# An antibody Fv against an archaeal cytosolic protein

This site on a cytosolic protein from Archaea mixes lysines, an arginine and acidic residues with tyrosines and other hydrophobic side chains. A binder has to cover the nonpolar surface while compensating the polar groups it strips of water.

The target sequence, possibly a single domain: MVDCNQEELKNKCACTYSSCSRRGKCCKCIEYHLSMNELPGCIFAKISKGAERSYNRSFKYFAKLVLDQ

The starting Fv: VH: EVQLLESGGGLVQPGGSLRLSCAASGFDFDYFLISWVRQAPGKGLEWVSSIFTNGGRTVYADSVKGRFTISRDNSKNTLYLQMNSLRAEDTAVYYCARDGLGSIDEDDDEDVWGQGTTVTVSS VL: QAVLTQPASLSASPGASASLTCTLRSGDSIADFYIYWYQQKPGSPPQYLLRYDDDDVKQQGSGVPSRFSGSKDASANAGILLISGLQSEDEADYYCMIKHFPALVFGGGTKLTVL

Predicted starting complex, target first:
Amino acid sequence: MVDCNQEELKNKCACTYSSCSRRGKCCKCIEYHLSMNELPGCIFAKISKGAERSYNRSFKYFAKLVLDQ
Amino acid sequence: EVQLLESGGGLVQPGGSLRLSCAASGFDFDYFLISWVRQAPGKGLEWVSSIFTNGGRTVYADSVKGRFTISRDNSKNTLYLQMNSLRAEDTAVYYCARDGLGSIDEDDDEDVWGQGTTVTVSS
Amino acid sequence: QAVLTQPASLSASPGASASLTCTLRSGDSIADFYIYWYQQKPGSPPQYLLRYDDDDVKQQGSGVPSRFSGSKDASANAGILLISGLQSEDEADYYCMIKHFPALVFGGGTKLTVL
């Protein structure tokens, strides 16, 4: 079983919520956001810094951003 | 037309309670982050609270944490702010505000503010 | 805790330009934030003007004249609202905002006077 708490993932996380308790715990981060029809912030950072910094994490927002590219 | 209309303001004594409402129309309400922002007389804008699209995540300014509760009813297109233990420094015009969704050039791309509702906390 | 600082007042002549600064006083870089700008006239709610991240990621509010534009000054760690061709109707209070999770952080506002 892969450990959900990995120190190297803390350093690679592009989410700017630095005090988040789920940083480096990507499986918990995914579970948390999916329970709300959301995606983790690092996925929005792939679109742009501005998208990640909006802190809108909804599926609808991600779809709208992707369709506009 | 995209609209936000606040109501429920009034005069209340310190320690009292009020519930504000913000009725939304002209857009898909459950799509958006919505916030309460207040402005004391002669002062600048101060963020109070925000609620995320599904209502499961809420955030508050330290000045109101534990006293105010933001909520939304997506079936009624309505945002609420329950204000308890009111203090004189809570006297302000309270606005609801919708965030724009990003760089898309549709009606959903810009922030929208209501006209505000006035809360006066005075003995 | 993030703080946005704006000068309290600024004056400029009709037809000139005004450069309104919004300086971020945290350990973070302004380069990493959308900068939101709002105009407020007496007795009215704030009106959204624009937001700016960079020249490729920005948005102008509908009905907002192109003489309003956003930029950033990296050396000053500041967002900038430029208003060119100043008109008397531009006399207002101007607020900047960033999303510094969990907070929305507003600047204190700049009162622009057009003389």

The structures and binding effects described here are computational predictions, not measurements. H: and L: mark heavy- and light-chain residues, target residues have no prefix, and numbering is sequential along each chain. Each candidate is made from, and compared with, the incumbent, the best design so far.

## CDR-H2 and the surface around Glu38

The first candidate changes H:Phe52, which rests against Tyr55, to Asn. It is predicted to bind better and becomes the incumbent. The amide hydrogen-bonds to Glu38, suggesting that a polar partner suits this spot. Elsewhere, L:Asp54 gains a salt bridge to Lys49, while L:Asp32 loses one to Arg53.

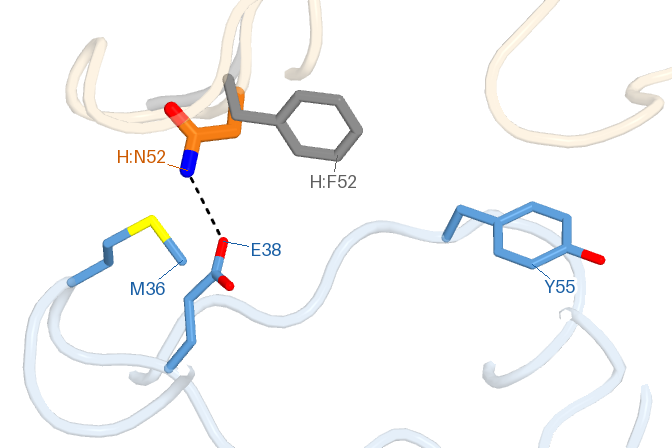
H:Phe52 to Asn beside Met36, Glu38 and Tyr55, with the old side chain gray, the new one orange and target residues blue. The close-ups each come from a single predicted structure, whose polar contacts are dashed; the description keeps to bonds found in a majority of the models.

H:Arg57 to Ile replaces a residue that hydrogen-bonds to Tyr32, lies against Met36 and pairs with Glu38. Predicted affinity decreases, so arginine stays. Isoleucine only grazes Tyr32, and the pose shifts, probably because a short hydrocarbon cannot replace the polar anchoring.

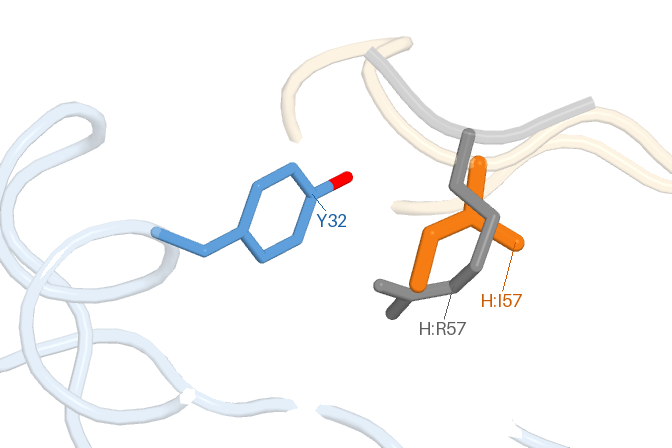
H:Arg57 to Ile near Tyr32, with the old binder superimposed on the new pose.

## The central surface, from Gly50 to Asp68

H:Asp30 to Gly comes with H:Ser103 to Thr. The aspartate forms a salt bridge with Lys60; the serine brushes Lys64 and Asp68. Predicted binding is about the same, and the incumbent stands. Glycine gives up the bridge, while threonine settles against Lys64, so loss and gain may cancel.

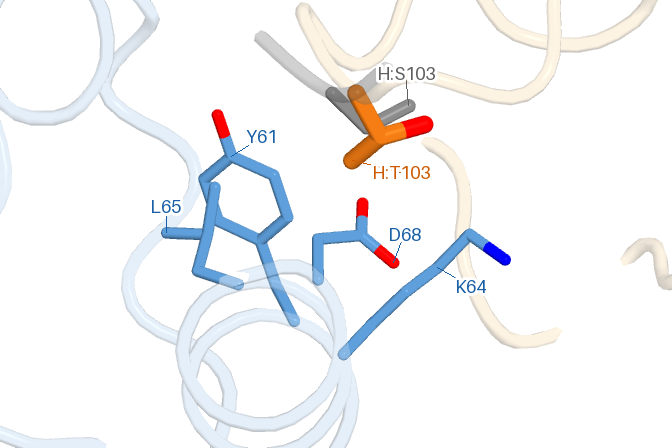
H:Ser103 to Thr among Tyr61, Lys64, Leu65 and Asp68.

The next candidate changes H:Leu33, which contacts Asn56, to Asp, and H:Ile104, which contacts Asp68, to Ala. The pair is predicted to be harmless but brings no gain and is not kept. Aspartate only skims Tyr55 and Asn56, while alanine still reaches Asp68. A new salt bridge from H:Asp105 to Lys64 may offset the lost packing.

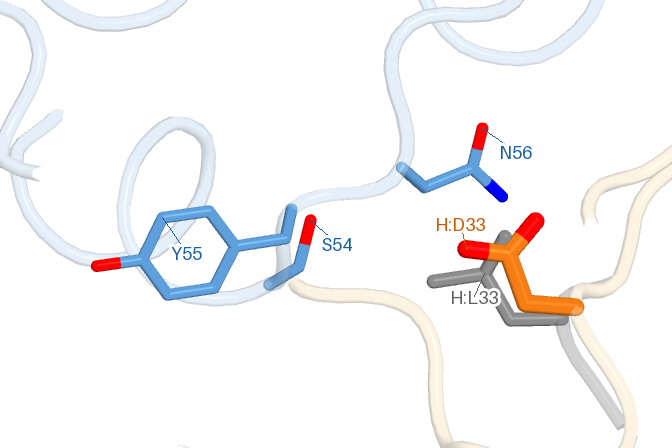
H:Leu33 to Asp beside Ser54, Tyr55 and Asn56.

H:Tyr31 to Trp is paired with L:Lys99 to Ser. The tyrosine lies against Lys60 and Lys64, its backbone hydrogen-bonded to Asn56; the lysine contacts Tyr55 and bonds to the Ser54 backbone. Together the mutations are predicted to strengthen binding, and both carry forward. Tryptophan keeps the Asn56 and Lys60 contacts, while serine hardly reaches Arg53. H:Leu33 now meets Tyr55, whose backbone accepts a hydrogen bond from H:Arg57. Better seating around Tyr55 may explain the gain, though neither mutation can be credited alone.

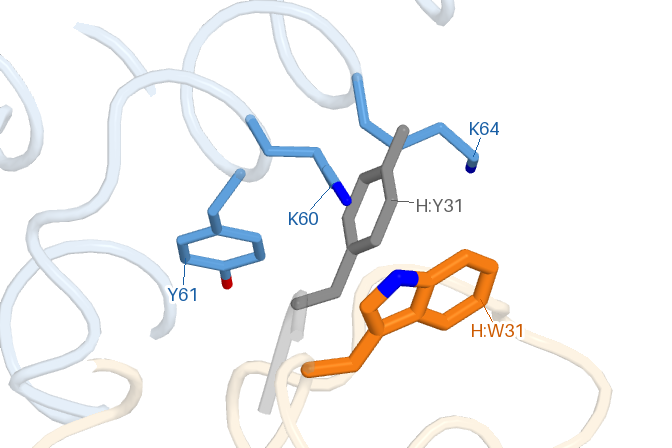
H:Tyr31 to Trp beside Lys60, Tyr61 and Lys64.

H:Gly102 to Pro accompanies L:Tyr34 to Asp. The glycine backbone hydrogen-bonds to Asn56, and the tyrosine covers Gly50 and Arg53. Predicted affinity increases, making this the incumbent. Proline fits against Gly50 and Ser54, its backbone bonding to Tyr61, and aspartate forms a salt bridge with Arg53. H:Trp31 and H:Leu101 also close onto Tyr61. A stiffer loop, better charge matching or both could be responsible.

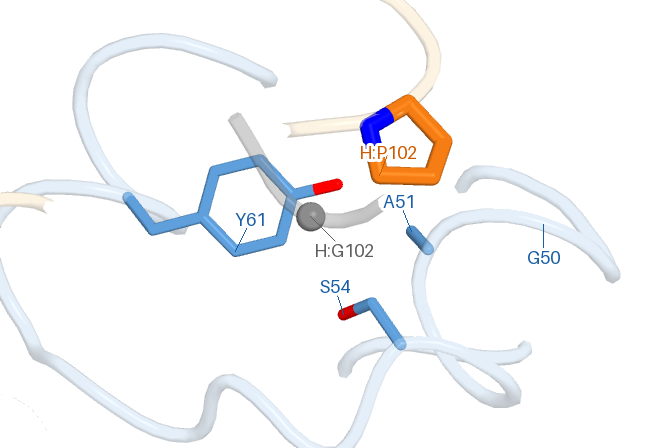
H:Gly102 to Pro near Gly50, Ala51, Ser54 and Tyr61, with the old binder superimposed on the new pose.

## Lys49, Arg53 and Asn56

L:Asp54 to Glu lengthens a side chain that pairs with Lys49. Predicted affinity holds roughly steady, and aspartate stays. Glutamate finds no stable contact, and L:Asp53 also loses its bridge to Lys49, suggesting that pairing with this lysine contributes little.

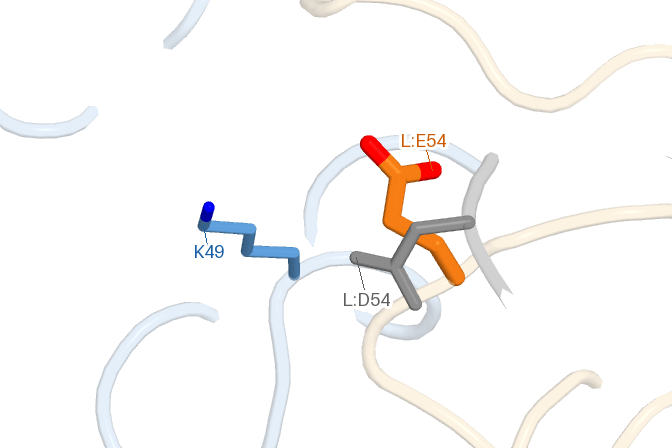
L:Asp54 to Glu near Lys49.

Another candidate combines H:Leu33 to Thr with L:Asp32 to Tyr. The leucine leans on Asn56, and the aspartate's backbone hydrogen-bonds to Arg53. The combination is expected to hurt and is dropped. Each new residue makes only glancing contact with its predecessor's partner, and H:Arg57 loses its bond to Tyr55. Since an earlier candidate tolerates losing H:Leu33, suspicion leans toward the light-chain mutation, but nothing isolates it.

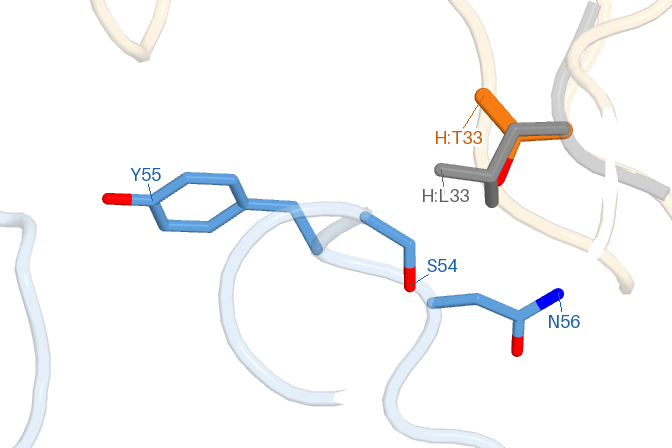
H:Leu33 to Thr beside Ser54, Tyr55 and Asn56.

## CDR-H2, CDR-H3 and CDR-L3

H:Gly56 to Ala and H:Ser103 to Asn alter a faint contact with Met36 and a hydrogen bond to Ser48, respectively. The pair is predicted to be neutral, leaving the incumbent in place. Alanine sits against Met36 and asparagine preserves the bond, so the added methyl contact appears to be worth little.

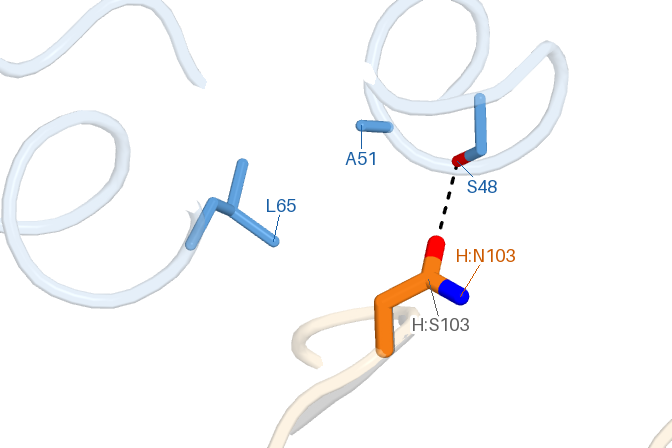
H:Ser103 to Asn among Ser48, Ala51 and Leu65.

H:Thr53 to Ser comes with L:Ser99 to Asp. The threonine brushes Asn56 and Ser58, and the light-chain serine brushes Arg53 and Tyr55. This candidate is predicted to bind worse and is set aside. H:Ser53 remains marginally in touch with Ser58, while L:Asp99 presses against Tyr55. Burying an unpaired carboxylate may be the cost, though the contacts do not settle it.

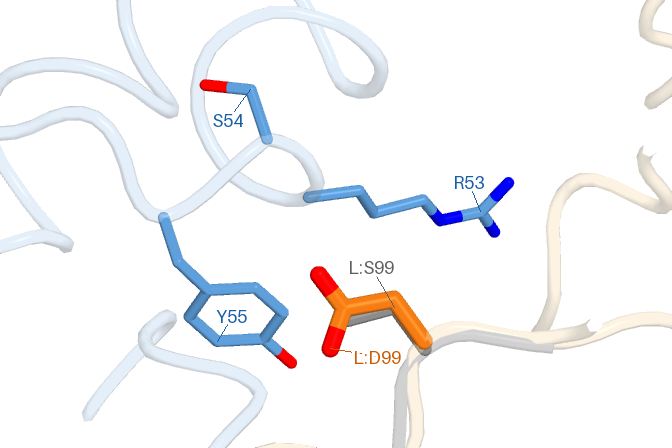
L:Ser99 to Asp beside Arg53, Ser54 and Tyr55.

Within CDR-H3, H:Ser103 to Thr joins H:Ile104 to Gln. The serine bonds to Ser48, and the isoleucine nestles among Tyr61, Lys64 and Leu65. Binding is expected to stay about level, and neither mutation is kept. Threonine takes over contact with Tyr61 and Lys64, while glutamine meets Asp68 and hydrogen-bonds to its backbone, apparently an even trade.

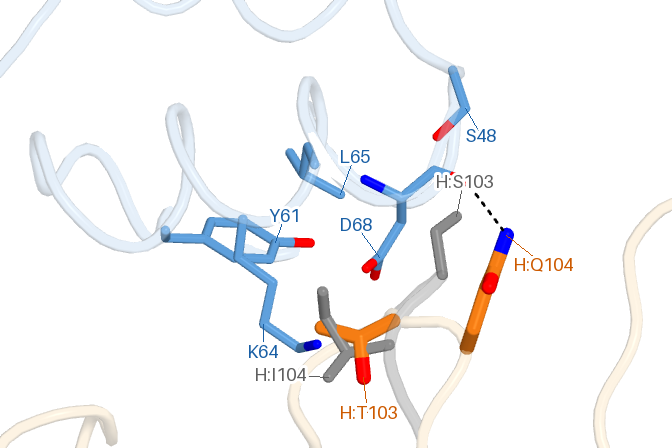
H:Ser103 to Thr and H:Ile104 to Gln with Ser48, Tyr61, Lys64, Leu65 and Asp68.

## The light-chain loops

L:Ala31 to Trp is combined with L:Asp53 to Gln. The alanine scarcely reaches Arg53, whereas the aspartate forms salt bridges with Lys49 and Arg53. The pair is predicted to weaken binding, so the incumbent remains. Both new side chains merely graze Arg53, and H:Arg57 loses its bond to Tyr55. Because the Lys49 bridges seem dispensable, lost pairing with Arg53 is a likelier cause, although tryptophan's bulk could contribute.

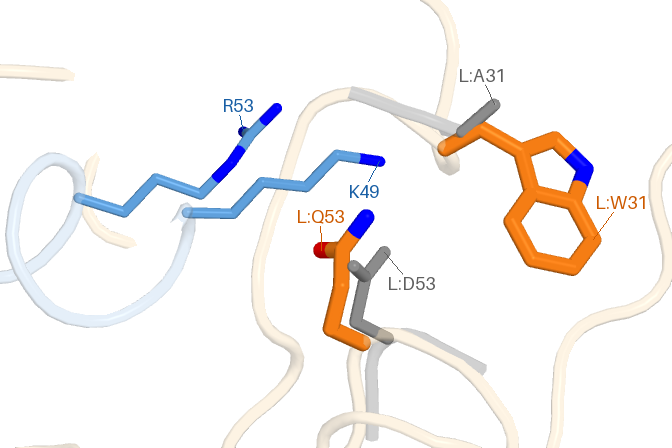
L:Ala31 to Trp and L:Asp53 to Gln near Lys49 and Arg53.

L:Phe101 to Met replaces a ring lying against Tyr17 and Tyr55. Predicted affinity is essentially unchanged, and phenylalanine stays. Methionine contacts both tyrosines, suggesting that hydrophobic bulk suffices without aromaticity.

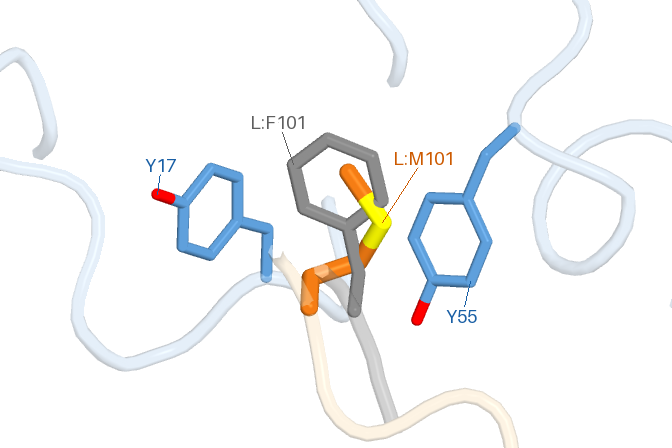
L:Phe101 to Met beside Tyr17 and Tyr55.

L:Asp32 to Glu extends a residue whose backbone bonds to Arg53. The mutation is expected neither to help nor to hurt and is not adopted. Bond and charge both persist, which plausibly makes the extra length unimportant.

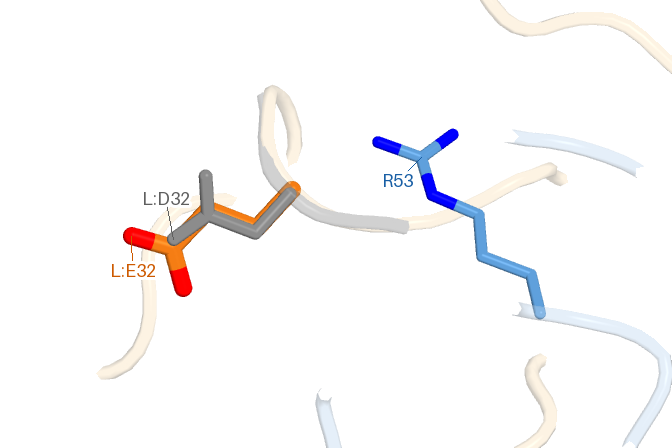
L:Asp32 to Glu beside Arg53.

## CDR-H3 between Asn56 and Tyr61

H:Leu101 to Gln changes a side chain in contact with Asn56 and Tyr61. It is predicted to be harmful, and leucine is retained. Glutamine hydrogen-bonds to Asn56 and still meets Tyr61, but H:Trp31 and H:Ile104 lose contact with Tyr61, as H:Pro102 does with Ser54. Leucine probably organizes a hydrophobic cluster worth more than the new bond.

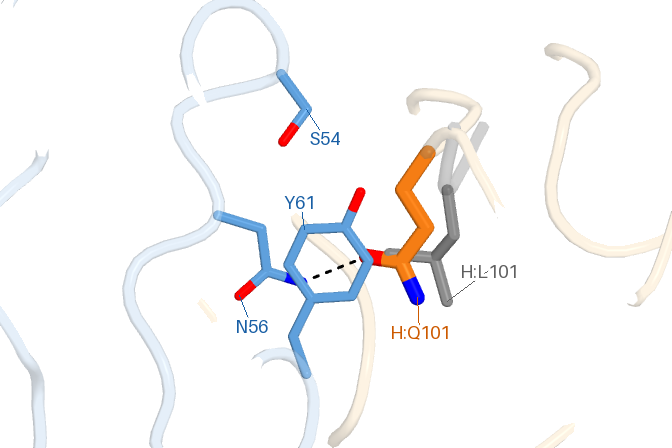
H:Leu101 to Gln among Ser54, Asn56 and Tyr61.

## The whole interface

The best design in the series carries H:Tyr31 to Trp, H:Phe52 to Asn, H:Gly102 to Pro, L:Tyr34 to Asp and L:Lys99 to Ser. It is predicted to bind far better than the start, with a confidently modelled interface.

Its sequence: VH: EVQLLESGGGLVQPGGSLRLSCAASGFDFDWFLISWVRQAPGKGLEWVSSINTNGGRTVYADSVKGRFTISRDNSKNTLYLQMNSLRAEDTAVYYCARDGLPSIDEDDDEDVWGQGTTVTVSS VL: QAVLTQPASLSASPGASASLTCTLRSGDSIADFDIYWYQQKPGSPPQYLLRYDDDDVKQQGSGVPSRFSGSKDASANAGILLISGLQSEDEADYYCMISHFPALVFGGGTKLTVL

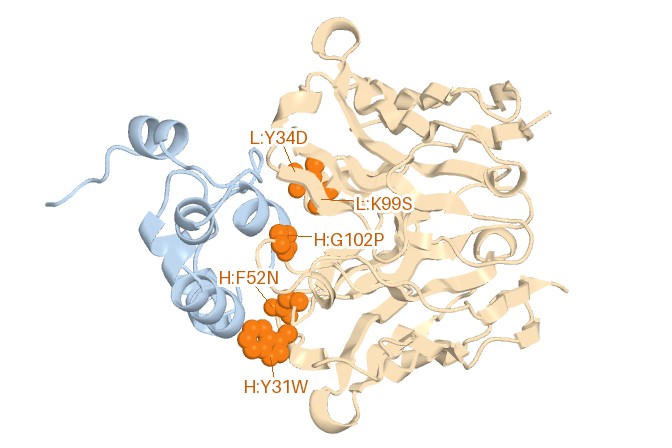
The final complex, with the target pale blue, the binder pale orange and side chains that differ from the start as orange spheres.

The predictions favor a hydrophobic center, with H:Trp31, H:Leu101 and H:Ile104 around Tyr61 and H:Pro102 against Gly50 and Ser54. On the flanks they favor matched polar groups: H:Asn52 and H:Arg57 facing Glu38, and the acids L:Asp34 and L:Asp53 facing Arg53. Support for H:Trp31, H:Pro102 and both acids comes only from paired mutations.

In the models, position L:101 accepts Phe or Met against Tyr17 and Tyr55, L:32 accepts either acid, and H:103 and H:104 tolerate varied side chains. The predictions argue against a short hydrophobe at H:57 or a polar amide at H:101 and, less certainly, against removing the acid at L:32 or L:53 or adding one at L:99.